Target, a DUF4806 domain-containing protein from Psylliodes chrysocephalus: MYKRKRSSTWYRRVKRETEQFVFDQIPITTPDGLAYIESLIAEKTSFNLLLTDFSRLGAANYKELIRRIMRQLMTDSVAKLYSVHGHKGKTSFSKTTCFRAVIGAVQIHNRNVTSKDVELVMGQWLAKASERLKKTSLEETNRNGNDLE

Starting design, an 81-residue minibinder: MKKSGKPTKKELRRLQRLAGKMEETLQKIQKTAAAGMEKEDDDPLVDPLADELIELMRRYFNLDRQFFLELAKTKRRIAAA

The site runs from a basic loop near the target's N-terminus along a helical surface bearing Trp10, Arg13, Val14, Glu17, Thr18 and Phe21, and on to Asp32, Ala35 and Tyr36. The binder meets it mainly with its second helix. All structures and binding outcomes here are computed, and none has been tested by experiment.

Each variant is made from and compared with the template, the best design so far, and replaces it only if predicted to bind better. Residues belong to the binder unless marked as the target's.

Problem: Is the variant with glycine in place of Glu40 and lysine in place of Ala72 predicted to strengthen or weaken binding?

Solution: Neither; predicted binding stays about the same. Loop residue 40 gives up a marginal contact with target Lys5, while the longer Lys72 settles against target Asp32 and Ala35. Leu49 also reaches target Trp10, and Phe68 target Ser39, but the added contacts bring no net benefit.

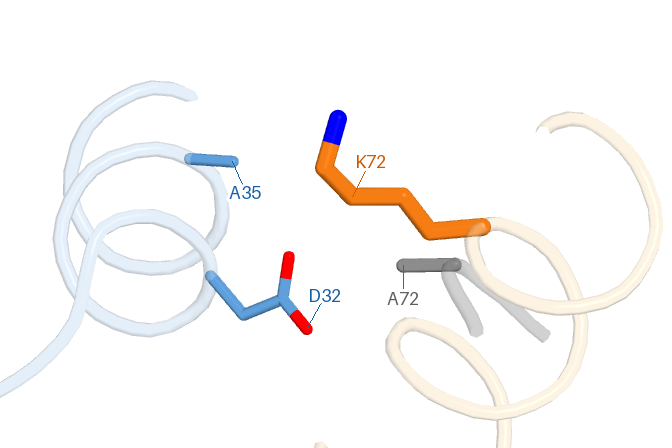
Lysine (orange) in place of Ala72 (gray), with target Asp32 and Ala35 (blue). Dashes in these pictures mark polar contacts in a single prediction; the text follows the consensus of the predictions, so the two can differ.

Problem: What is the expected outcome of methionine in place of Phe68 and leucine in place of Arg76?

Solution: Probably much diminished binding. In the template, Phe68 rests on target Ala35 and Tyr36, and Arg76 forms a salt bridge with target Asp32. The variant cannot be placed reliably on the target; losing the ring, the charge or both may be responsible.

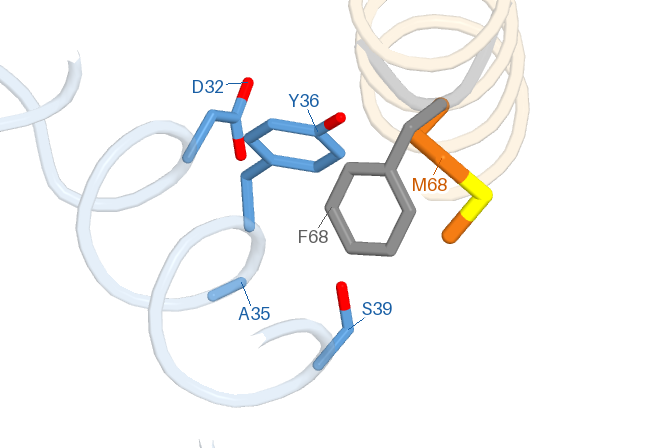
Methionine in place of Phe68, overlaid on the template's pose, with target Asp32, Ala35, Tyr36 and Ser39.

Problem: Does aspartate in place of Glu38 improve predicted binding?

Solution: No, predicted binding hardly moves. Neither acidic side chain makes a lasting contact with the target from this position in the first helix.

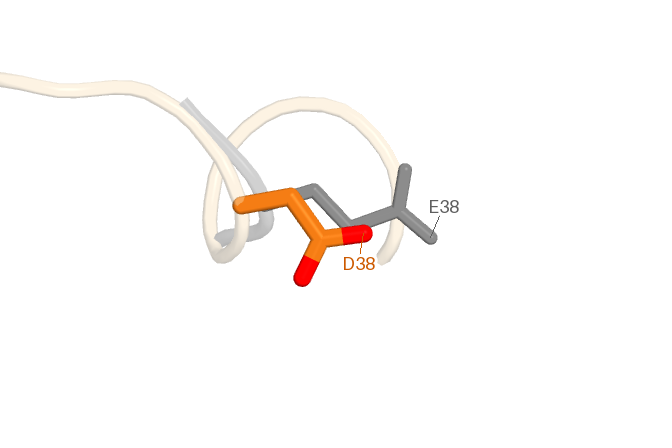
Aspartate in place of Glu38, with no target residue near enough to show.

Problem: With tyrosine in place of Phe68, is predicted binding increased, decreased or unchanged?

Solution: Predicted binding is decreased. Tyrosine still lies against target Ala35 and Tyr36 and adds a hydrogen bond to that alanine's backbone. Perhaps the bond does not repay the cost of stripping water from the hydroxyl.

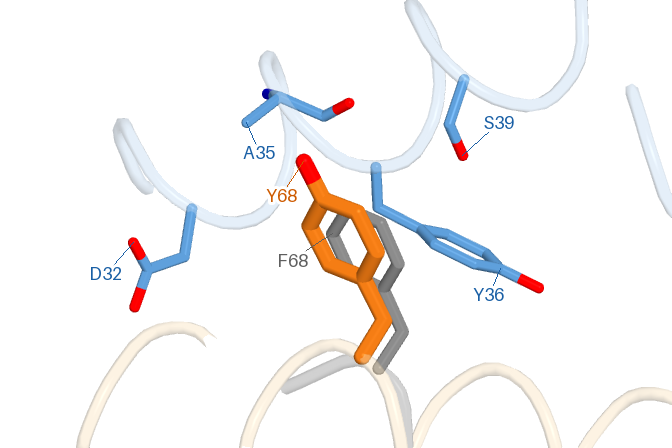
Tyrosine in place of Phe68, beside target Asp32, Ala35, Tyr36 and Ser39.

Problem: Are methionine in place of Ile54 and alanine in place of Arg65 predicted to strengthen or weaken binding?

Solution: They are predicted to weaken it. Ile54 lies against target Arg13 and Glu17 in the template, and Arg65 against target Tyr36. Flexible methionine or short alanine could loosen that packing, but the variant's pose is too uncertain to tell.

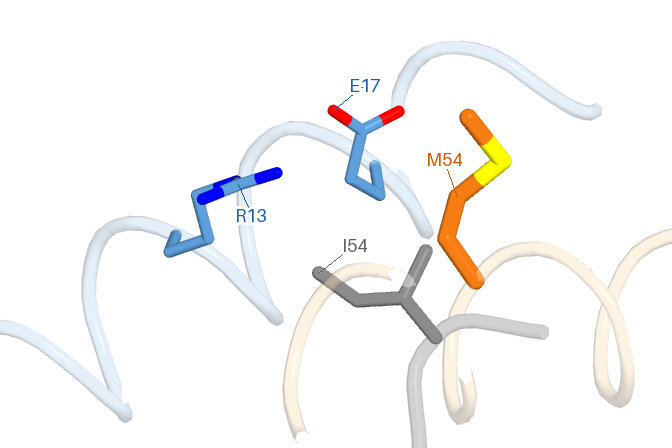
Methionine in place of Ile54, with target Arg13 and Glu17.

Problem: What outcome is expected from tyrosine in place of Ile54?

Solution: Probably diminished binding. Tyrosine keeps contact with target Glu17 but leaves target Arg13. The Arg58 salt bridge to target Glu17 disappears, as do the contacts of Met57 with target Val14 and Phe61 with target Thr18. The bulky ring may displace the helix, outweighing new contacts with target Thr9 and Trp10.

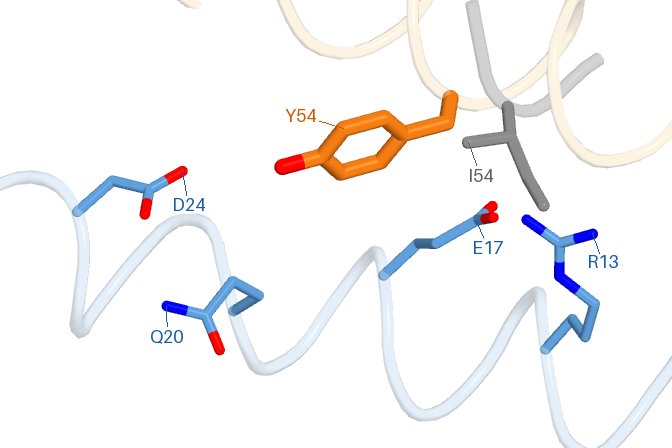
Tyrosine in place of Ile54, with target Arg13, Glu17, Gln20 and Asp24.

Problem: Does alanine in place of Leu69 make for better predicted binding?

Solution: No, the variant is predicted to bind worse. Leucine leans on target Asp32, which alanine seems too short to reach. A new contact between Leu49 and target Trp10 does not compensate.

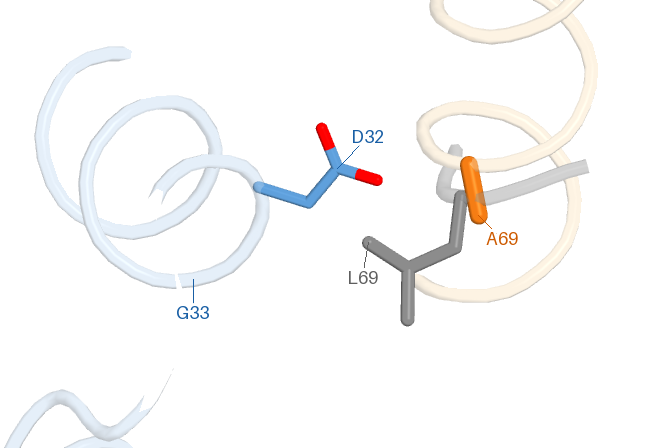
Alanine in place of Leu69, near target Asp32 and Gly33.

Problem: Classify predicted binding with lysine in place of Arg65 as increased, decreased or unchanged.

Solution: Predicted binding is increased, and this variant becomes the template. Lysine preserves the positive charge and the contact with target Tyr36, and adds packing and a hydrogen bond with target Gln25. Its compact amino group may fit there better than arginine's broad tip. Leu49 also gains contact with target Trp10, and Phe68 with target Ser39.

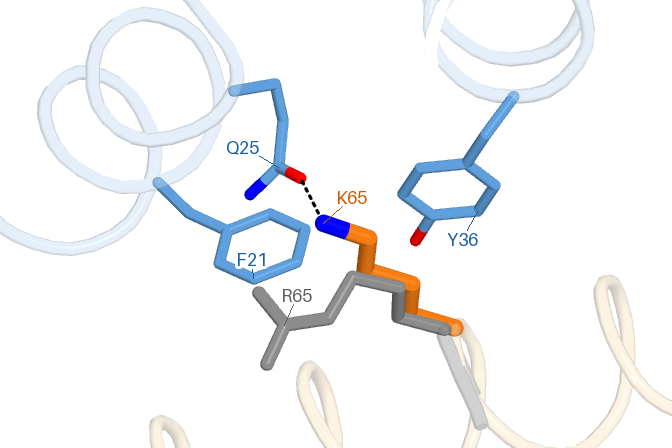
Lysine in place of Arg65, with target Phe21, Gln25 and Tyr36.

Problem: Is the variant with glycine in place of Phe61 and leucine in place of Ala72 predicted to bind more strongly or more weakly?

Solution: It is predicted to bind more strongly, so both mutations are carried forward. Phe61 covers target Thr18 and Phe21, whereas glycine only grazes target Phe21 and Tyr36; Met57 takes over at target Thr18. Leu72 brushes target Asp32 and Ala35. Removing the ring might let the helix settle, but the contacts do not clearly explain the gain or assign it to either mutation.

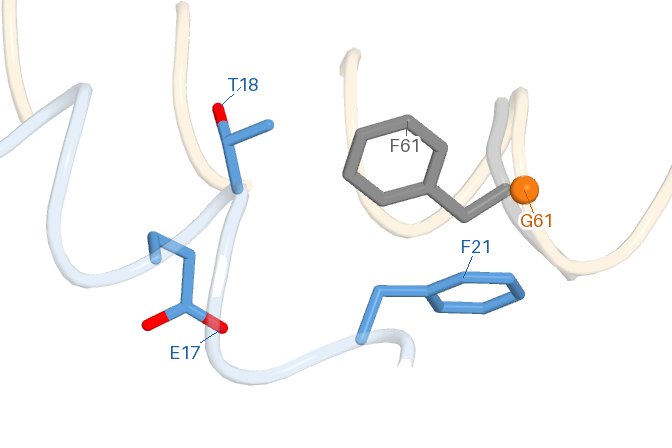
Glycine in place of Phe61, with target Glu17, Thr18 and Phe21.

Problem: What is the expected outcome of lysine in place of Arg58 and glycine in place of Leu72?

Solution: Probably diminished binding. The salt bridge from position 58 to target Glu17 fades to a glancing contact, and position 72 loses touch with target Asp32 and Ala35. Lysine's shorter reach or glycine's tendency to loosen a helix could contribute.

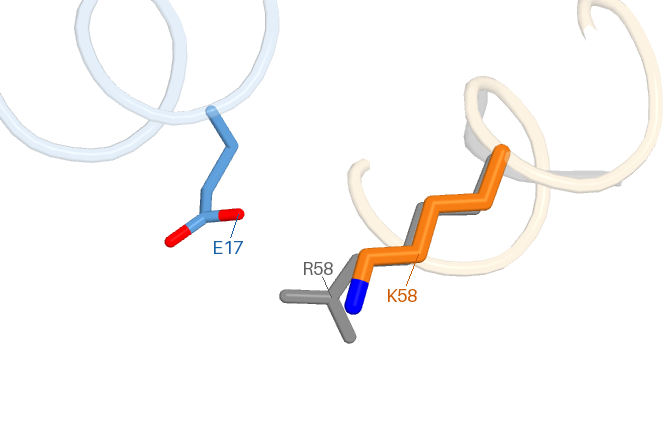
Lysine in place of Arg58, opposite target Glu17.

Problem: Do aspartate in place of Glu40 and leucine in place of Phe68 improve predicted binding?

Solution: No, predicted binding is far worse. Position 40 stays at the fringe of the target's basic loop, while Leu68 retains target Tyr36 but loses target Ala35 and Ser39. Met57 leaves target Val14, Arg58 pairs with target Asp24, and the Gly61 backbone bonds to target Tyr36, suggesting a shifted helix. The missing ring is the likelier cause, though it is not tested alone.

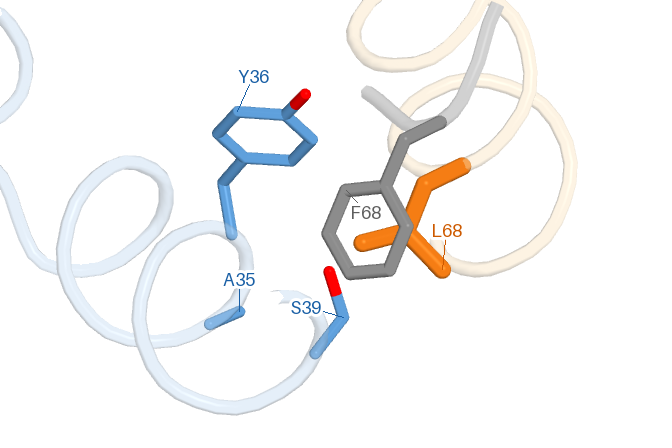
Leucine in place of Phe68, with target Ala35, Tyr36 and Ser39.

Problem: With leucine in place of Arg76 as the only mutation, is predicted binding increased, decreased or unchanged?

Solution: Predicted binding is greatly decreased. Uncharged leucine cannot form the salt bridge to target Asp32 and finds no stable contact instead. That charge pair appears to anchor this end of the helix.

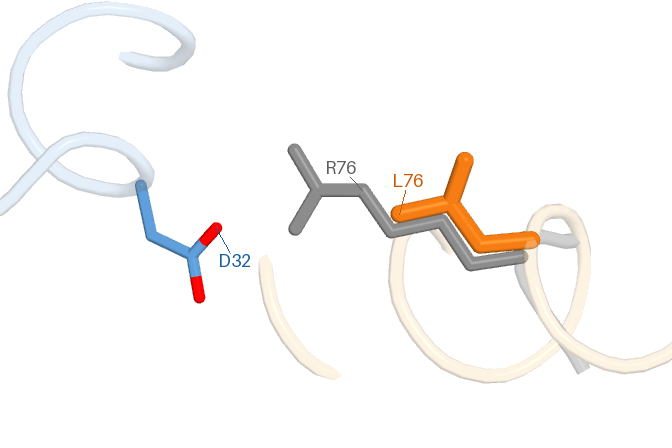
Leucine in place of Arg76, opposite target Asp32.

Problem: Is histidine in place of Lys39 predicted to strengthen or weaken binding?

Solution: Neither; predicted binding is about the same. Lysine only skims target Lys5, Arg6 and Ser7, and histidine only the first of these, so this loop side chain seems to have little to lose.

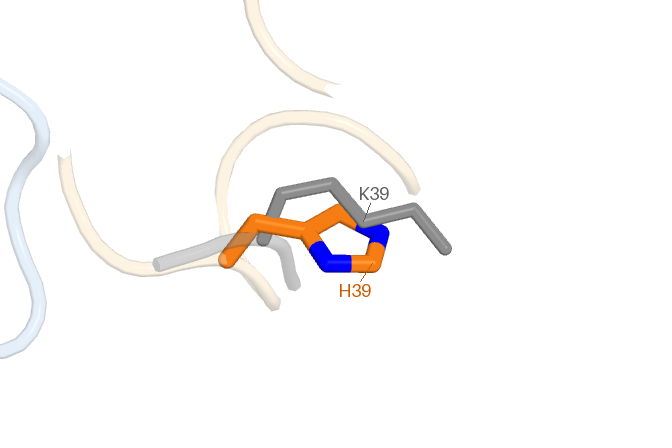
Histidine in place of Lys39, with no target residue near enough to show.

Problem: What outcome is expected from histidine in place of Met57?

Solution: Probably improved binding, and His57 joins the template. Methionine touches target Val14 and Thr18; histidine keeps the threonine, while Ile54 picks up the valine. A polar ring may suit the threonine, leaving the valine to a hydrophobic partner.

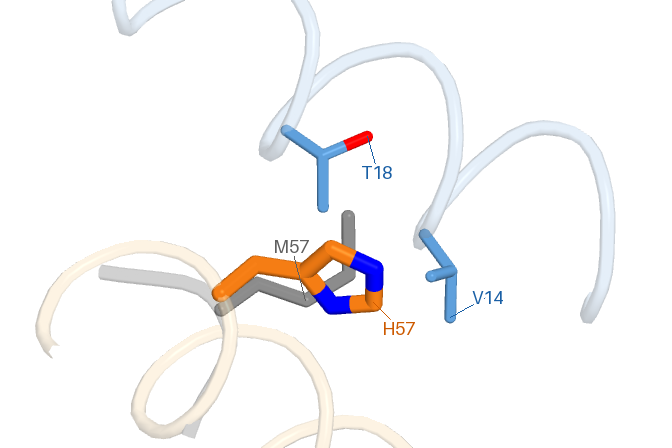
Histidine in place of Met57, with target Val14 and Thr18.

Problem: Do alanine in place of Gly36 and asparagine in place of Asp47 make for better predicted binding?

Solution: Yes, predicted binding goes up, and both mutations are kept. In the first helix, alanine's methyl group rests on target Trp10, which glycine scarcely reaches. Position 47 trades its salt bridge with target Arg13 for a backbone hydrogen bond. The loop between them also engages: the Lys39 backbone bonds to target Lys5, and Asp41 forms a salt bridge with that lysine and a hydrogen bond with target Ser8. This may explain the gain, which belongs to the mutations as a pair.

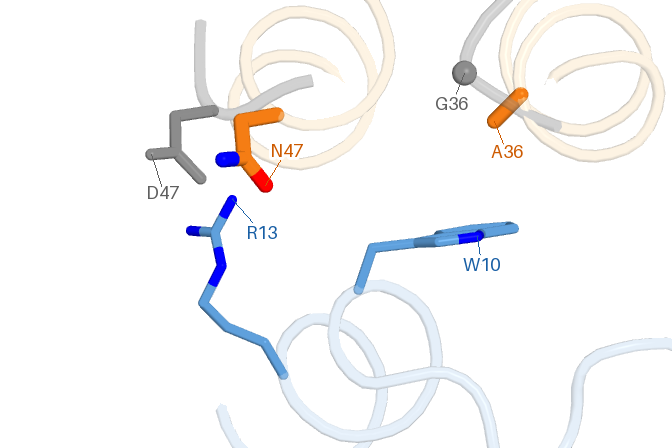
Asparagine in place of Asp47 and alanine in place of Gly36, with target Trp10 and Arg13.

Problem: Classify predicted binding with leucine in place of Ile54 and glycine in place of Lys65 as increased, decreased or unchanged.

Solution: Predicted binding is sharply decreased. Leu54 holds target Val14 and Glu17 but loses target Arg13. Gly65 forfeits the hydrogen bond to target Gln25 and most of the contact with target Tyr36. The loop's bonds to target Lys5 and the Asn47 bond to target Arg13 also vanish, although Leu53 gains target Trp10. Either mutation could drive these widespread losses.

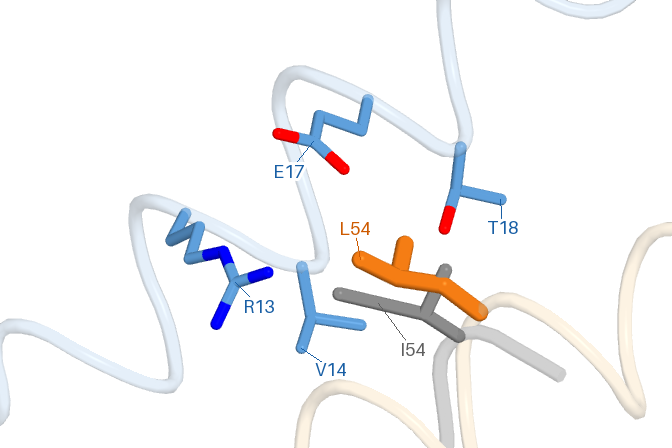
Leucine in place of Ile54, with target Arg13, Val14, Glu17 and Thr18.

Problem: Is leucine in place of Asn62 predicted to strengthen or weaken binding?

Solution: Neither; predicted binding stays about level. Both side chains merely brush target Phe21, probably too lightly for extra hydrophobicity to matter.

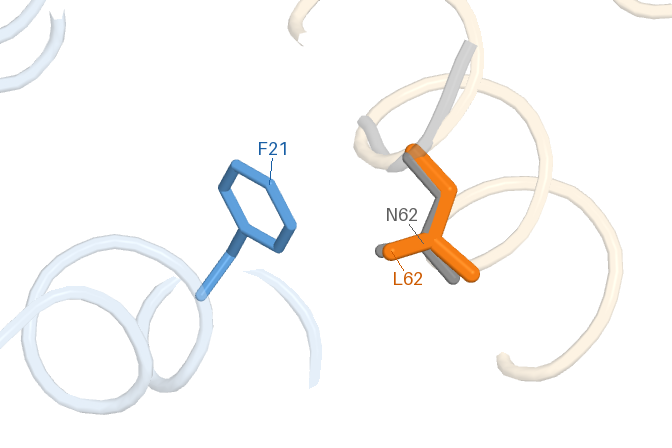
Leucine in place of Asn62, near target Phe21.

The best design overall carries Ala36, Asn47, His57, Gly61, Lys65 and Leu72, and is predicted to bind far better than the start: MKKSGKPTKKELRRLQRLAGKMEETLQKIQKTAAAAMEKEDDDPLVNPLADELIELHRRYGNLDKQFFLELLKTKRRIAAA

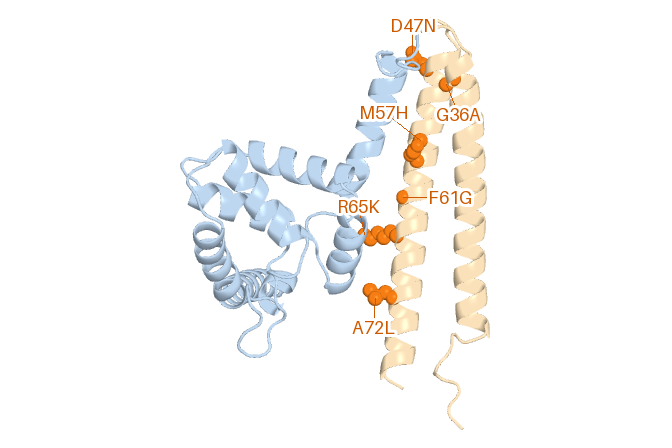
The final complex, with the target pale blue, the binder pale orange and the side chains that differ from the start as orange spheres.

The predictions favor a long helix that combines charge pairs with closely fitted packing. Target Asp32 wants the positive charge of Arg76, with Leu69 and Leu72 alongside. Target Ala35, Tyr36 and Ser39 suit the plain aromatic ring of Phe68, while Lys65 links target Gln25 and Tyr36, and Asp64 hydrogen-bonds to that tyrosine. Further along, branched Ile54 fits among target Arg13, Val14 and Glu17, His57 meets target Thr18, and Asp51 pairs with target Arg13. Nonpolar Ala36, Met37, Val46 and Ala50 surround target Trp10, and acidic Asp41 holds the target's basic loop.

The predictions argue against removing the charge at 76, shortening Leu69 to alanine, or putting tyrosine at 54 or 68. Paired mutations also caution against losing the ring at 68 or cutting back the side chain at 65. Swaps at the fringe positions 38, 39 and 62 offer little, and an extra contact alone is no assurance of better predicted binding.